# Varying a nanobody against a DUF1922 domain-containing protein

The starting design is a 119-residue nanobody (VHH), modelled with all three CDR loops against a DUF1922 domain-containing protein from unclassified Candidatus Bathyarchaeota.

Target sequence: MGAALSLGRYIVFICPRCGMPRYAREGQKTAKCLYCGFRISLNPLKVRILLRTESSRIAREAVEKYKAKSLPHRKKYFG

Starting design: EVQLVESGGGLVQPGRSLTLSCAASGFTFGFHAMGWYRQAPGKQRELVAAIAGILIPYADSVKGRFTISRDNAKNSIYLQMNSLRPEDTALYYCARVRNIGGSWSVDVWGQGTQVTVSS

Computed backbone of the complex, before any changes:
Amino acid sequence: MGAALSLGRYIVFICPRCGMPRYAREGQKTAKCLYCGFRISLNPLKVRILLRTESSRIAREAVEKYKAKSLPHRKKYFG
Amino acid sequence: EVQLVESGGGLVQPGRSLTLSCAASGFTFGFHAMGWYRQAPGKQRELVAAIAGILIPYADSVKGRFTISRDNAKNSIYLQMNSLRPEDTALYYCARVRNIGGSWSVDVWGQGTQVTVSS
Repeated sequence: MGAALSLGRYIVFICPRCGMPRYAREGQKTAKCLYCGFRISLNPLKVRILLRTESSRIAREAVEKYKAKSLPHRKKYFG
Repeated sequence: EVQLVESGGGLVQPGRSLTLSCAASGFTFGFHAMGWYRQAPGKQRELVAAIAGILIPYADSVKGRFTISRDNAKNSIYLQMNSLRPEDTALYYCARVRNIGGSWSVDVWGQGTQVTVSS
């Protein structure tokens, strides 16, 4: 029952509108995308979740890692 | 008014290449995921490739041959299509998309540009 015990202080997900990653506390109902400003419903049927973790540090590092992988591509194509 | 205008389609021989372009207007382009869809005669419209932040998926049938890219300074996306095959013949659509729970949803369609691959 690792997933139940890790019921997850945090989720890592992508913004439905722009695809940039973010993290939030599991159970939070909405979040604002820090890149495009879209108001994200954190319903699992409406948002793609990439990772669940009990550690805010792991969630933050995952978001930064995903952003770093896209930065040269994103910088060239997002402005 | 939101508009997506495709160009670059045409008649080409198998094995050749084409580049499709899509010029967007009427919205903050860099804040939106985009994609290419295609519809062959008698078939349903299918996702070819999308570009959405960290996600750049391709249809299995085009992996290794097609490359999607975007240029936010030009409000444009592109589809580089190499090693074209007769089964790539279709009307190609530019689309503004969202990723809803892992599924792709289209909120704006372009008019389409025809690609015909034939001997």

Numbering runs sequentially along each chain and follows no antibody scheme. The binder's A33, G53, N99 and G101 form backbone-to-backbone hydrogen bonds with target loop residues R17, C18, P16 and K46, respectively. Around these, CDR1 side chains rest on target R17, Y35 and C36, CDR2 on target I14, R48 and Y66, and CDR3 on target I14, F38 and K46. Framework residues R70 and N72 reach target Y77.

Every structure and binding outcome here is computed, and none is measured. Each variant is built on the incumbent, the best design so far, and every substitution is in the binder.

## 1. F31M

F31, in CDR1, lies against target Y35 and C36. With methionine there, predicted affinity falls below that of the start, which remains the incumbent. M31 keeps the contact with C36 but loses Y35, suggesting that a flexible chain covers this patch less well than a flat aromatic ring.

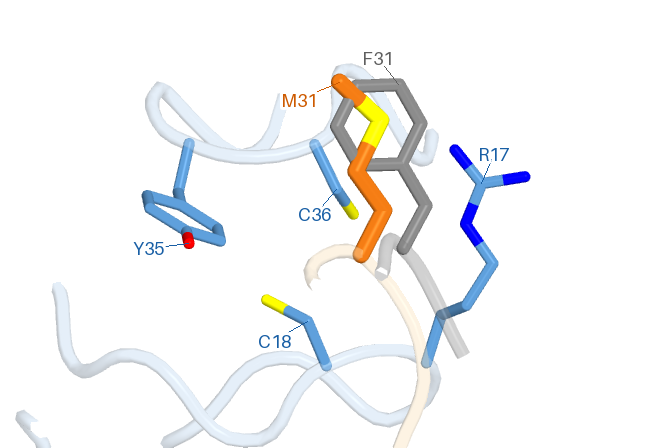
F31M beside target R17, C18, Y35 and C36, with the old side chain gray, the new one orange and target residues blue. In every panel, a dashed line is a polar contact in that particular model; the text follows the consensus of the predictions, so the two can differ.

## 2. R98F

R98, in CDR3, rests on target F38. The R98F variant is predicted to bind more strongly than the incumbent and takes its place. F98 touches target P16 and R17 as well as F38, and binder I54 gains a backbone hydrogen bond with target G19. The ring probably suits the nonpolar faces of proline and phenylalanine, and removing a positive charge near R17 may also help.

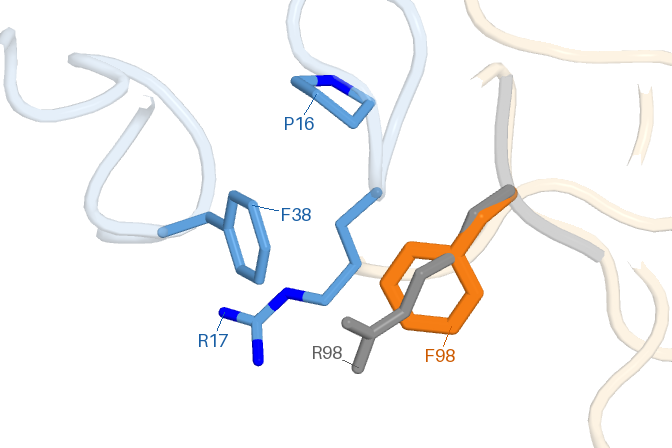
R98F with target P16, R17 and F38.

## 3. V97L

V97, in CDR3, only grazes target P16 and R17. When V97L is introduced, predicted binding is greatly weakened. The variant cannot be placed reliably on the target, so no contacts explain the loss. The longer side chain may crowd the base of the loop.

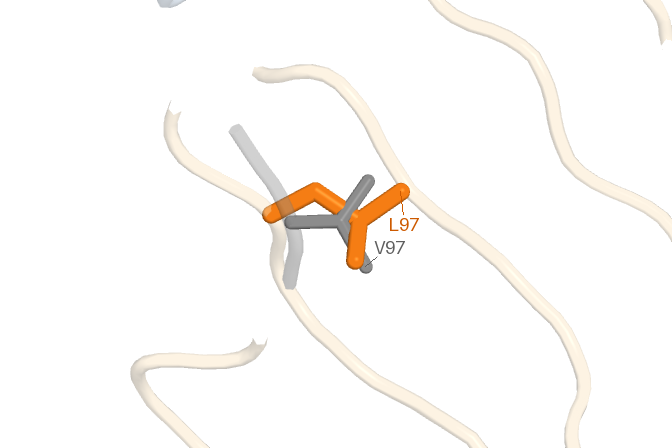
V97L, laid onto the earlier design's pose, with no target residue close enough to draw.

## 4. I54L

I54, in CDR2, contacts target I14, P21 and Y66, and its backbone bonds to target G19. According to the prediction, the I54L variant binds far worse than the incumbent. The pose shifts, leaving L54 against target Y66, K69 and S70, while binder I56 and S69 lose target H73 and Y77, respectively. Leucine matches isoleucine in size, so the position of the branch probably matters.

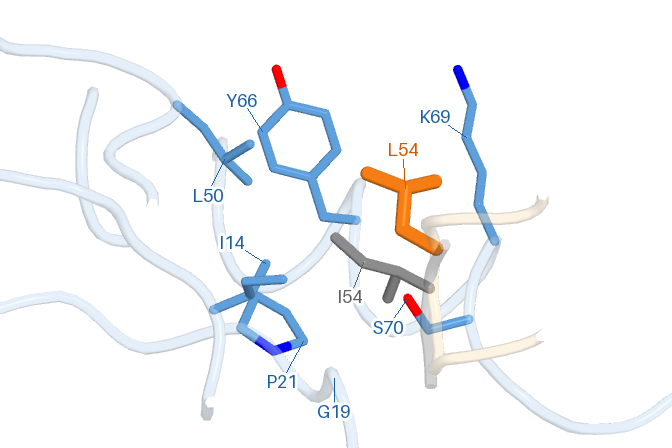
I54L among target I14, G19, P21, Y66, K69 and S70.

## 5. F31D

In the incumbent, F31 leans on target C36. F31D strongly disfavors predicted binding. D31 still touches C36 and adds a salt bridge with target R17. That pairing apparently cannot repay the loss of the ring and the cost of stripping water from a charged group.

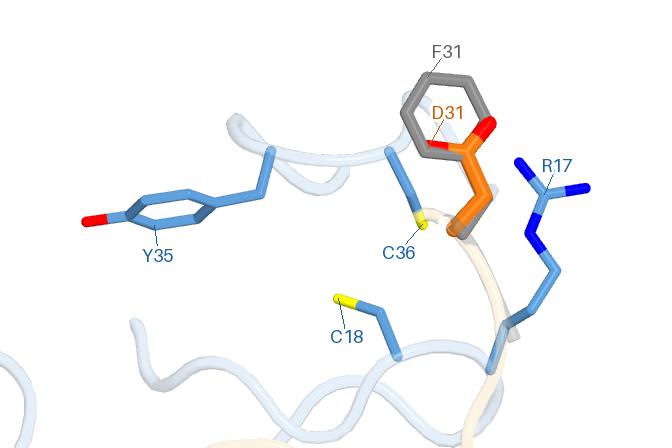
F31D with target R17, C18, Y35 and C36.

## 6. H32F

H32, in CDR1, sits against target R17. With H32F, predicted affinity drops far below the incumbent's, and no dependable pose emerges. Phenylalanine keeps a ring but lacks histidine's hydrogen-bonding atoms, which may be needed beside an arginine.

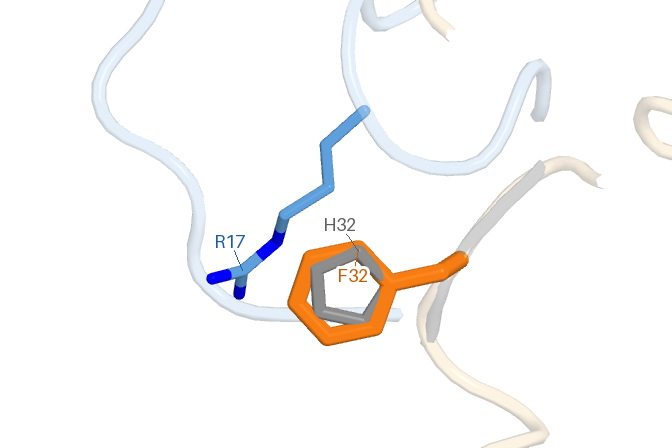
H32F, laid onto the earlier design's pose, beside target R17.

## 7. F31I and N99F

F31 touches target C36, while N99, in CDR3, contacts target I14 and forms a backbone hydrogen bond with target P16. The double variant is expected to bind much less strongly than the incumbent. Its placement is uncertain, and the loss cannot be assigned to either the ring removed at 31 or the ring added at 99.

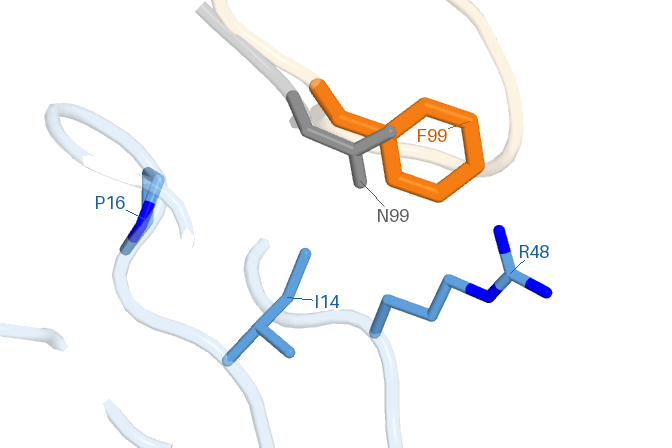
N99F, laid onto the earlier design's pose, with target I14, P16 and R48.

## 8. N99Y

Here only N99 changes, at its site beside target I14 and P16. When tyrosine is introduced, modelled binding is severely weakened, with no trustworthy pose. A bulky ring may not fit where the binder's backbone must approach P16.

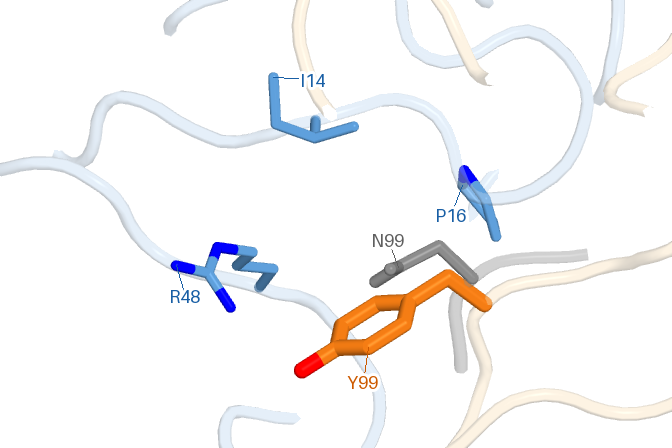
N99Y with target I14, P16 and R48.

## 9. G53A

G53, in CDR2, makes a backbone hydrogen bond with target C18. According to the prediction, the G53A variant binds better, so the incumbent now carries G53A and R98F. A53 keeps that bond, adds one to the backbone of target L71, and nestles against target G19, M20 and P72. Binder I54 loses its bond to G19, and binder I56 and S69 lose target H73 and Y77. The methyl group plausibly fills a small space and steadies the loop enough to outweigh those losses.

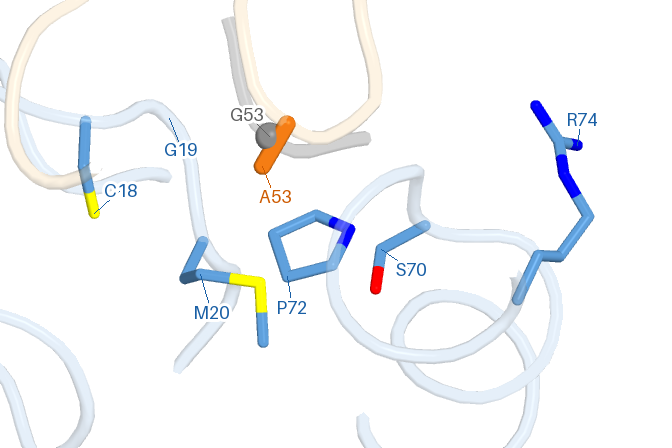
G53A among target C18, G19, M20, S70, P72 and R74.

## 10. A52E and L55V

In CDR2, A52 lightly brushes target C18, G19 and L71, and L55 lies on target I14 and R48. Together, A52E and L55V strongly disfavor predicted binding, and the complex has no reliable arrangement. A large charged group at 52, a shorter reach at 55, or both could be responsible.

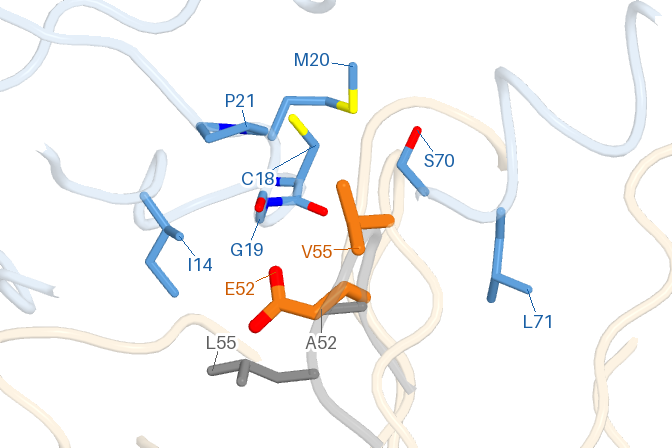
A52E and L55V, laid onto the earlier design's pose, near target I14, C18, G19, M20 and L71.

## 11. F31V and G101Y

F31 now contacts target Y35 and C36, and G101, in CDR3, pairs its backbone with that of target K46. With both substitutions, predicted affinity is greatly diminished, and the model settles on no convincing pose. Valine may cover too little surface, or tyrosine may hinder a loop shape that glycine allows, but the effects cannot be separated.

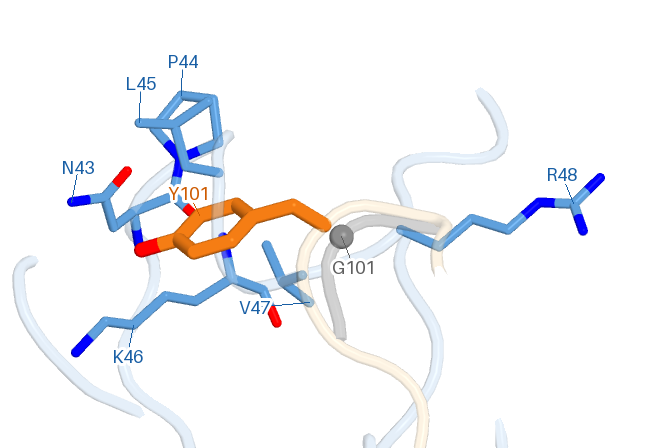
G101Y, laid onto the earlier design's pose, beside target N43 through R48.

## 12. H32Y and G102N

H32 rests on target R17, and G102, in CDR3, just skims target R48. This variant is predicted to bind more strongly than the incumbent, and both substitutions are carried forward. Y32 keeps the packing and adds a hydrogen bond to R17. N102 still hardly reaches R48, and binder N99 loses contact with target I14. Given the result with H32F, the tyrosine hydroxyl is a plausible contributor, although neither substitution is tested alone.

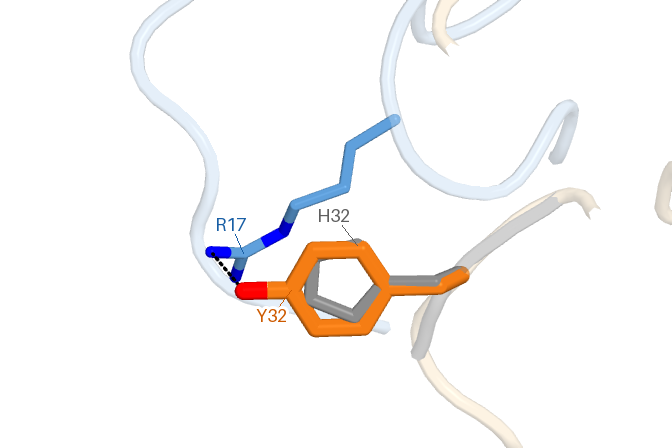
H32Y beside target R17.

## 13. F31W and I51D

F31 covers target Y35 and C36, and I51, in CDR2, meets target L71. When F31W and I51D are introduced, computed binding is sharply weakened, leaving no credible pose to inspect. Tryptophan may be too large, and aspartate is a poor partner for leucine, so either could account for the result.

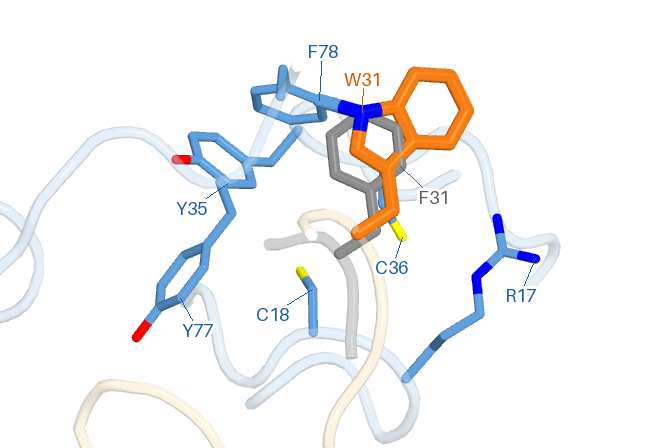
F31W with target R17, C18, Y35, C36, Y77 and F78.

## 14. Y32D

Y32 lies along target R17 and hydrogen-bonds to it. According to the prediction, the Y32D variant binds far worse than the incumbent. D32 touches R17 and forms a salt bridge with it, but target L71 loses its packing with binder I51 and its backbone bond with binder A53. The short side chain may satisfy R17 at the expense of how CDR2 sits.

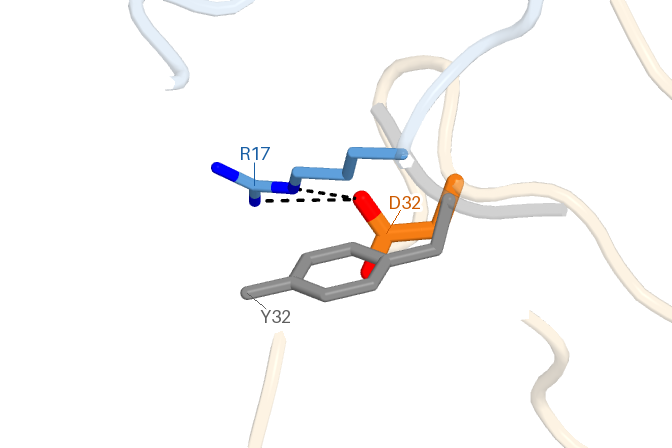
Y32D beside target R17.

## 15. N99Y

In the present incumbent, N99 bonds to the backbone of target P16 but no longer rests on target I14. In this setting, N99Y again strongly disfavors predicted binding and yields no secure placement. Even a residue that meets the target through its backbone can apparently have little room for a larger side chain.

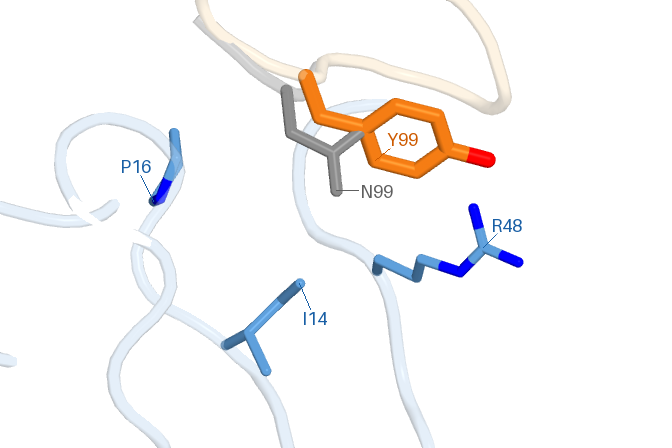
N99Y, laid onto the earlier design's pose, with target I14, P16 and R48.

## 16. F31Q

F31 sits on target Y35 and C36. With F31Q, predicted affinity falls far below the incumbent's. The pose is too uncertain to read contacts from, but a flexible, polar amide probably replaces the hydrophobic ring poorly.

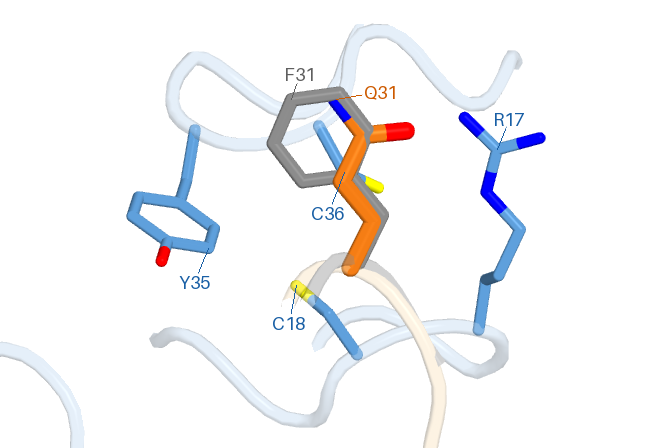
F31Q, laid onto the earlier design's pose, with target R17, C18, Y35 and C36.

## The final design

The best design is variant 12, which carries H32Y, G53A, R98F and G102N. It is predicted to bind far better than the start, and its interface is modelled with confidence.

Final sequence: EVQLVESGGGLVQPGRSLTLSCAASGFTFGFYAMGWYRQAPGKQRELVAAIAAILIPYADSVKGRFTISRDNAKNSIYLQMNSLRPEDTALYYCARVFNIGNSWSVDVWGQGTQVTVSS

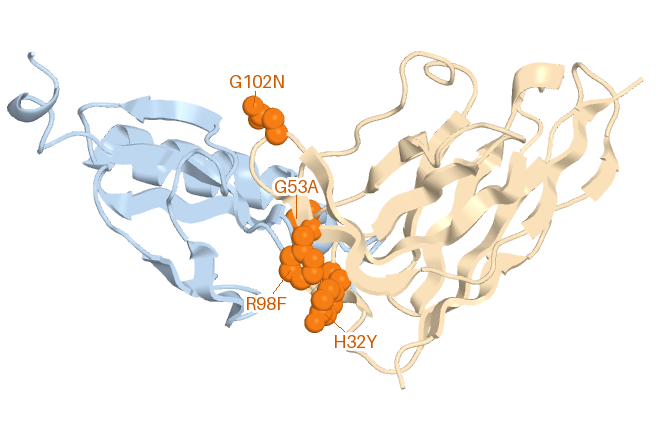
The whole final complex, with the target pale blue, the binder pale orange and the side chains that differ from the start as orange spheres.

## What this target wants from a binder

The predictions favor a binder that pairs its backbone with the target's loops: binder A33 with target R17, A53 with target C18 and L71, N99 with target P16, and G101 with target K46. Alanine is preferred to glycine at 53, and asparagine to tyrosine at 99.

Aromatic side chains are favored around target R17. Phenylalanine is the best residue tried at binder position 31, against target Y35 and C36, and it outperforms arginine at 98, against target P16, R17 and F38. Binder position 32 appears to need a ring that can also hydrogen-bond, as tyrosine and histidine can.

In CDR2, the favored design uses aliphatic packing: I51 and I56 on target L71, L55 on target I14 and R48, and I54 on target P21, Y66 and S70. In CDR3, I100 lies along target K46.

The predictions argue against aspartate at binder position 31 or 32, despite its salt bridge, and against the seemingly mild change to leucine at 54 or 97. Acidic residues at 51 and 52, valine at 55 and tyrosine at 101 also warrant caution, though each appears only alongside another substitution.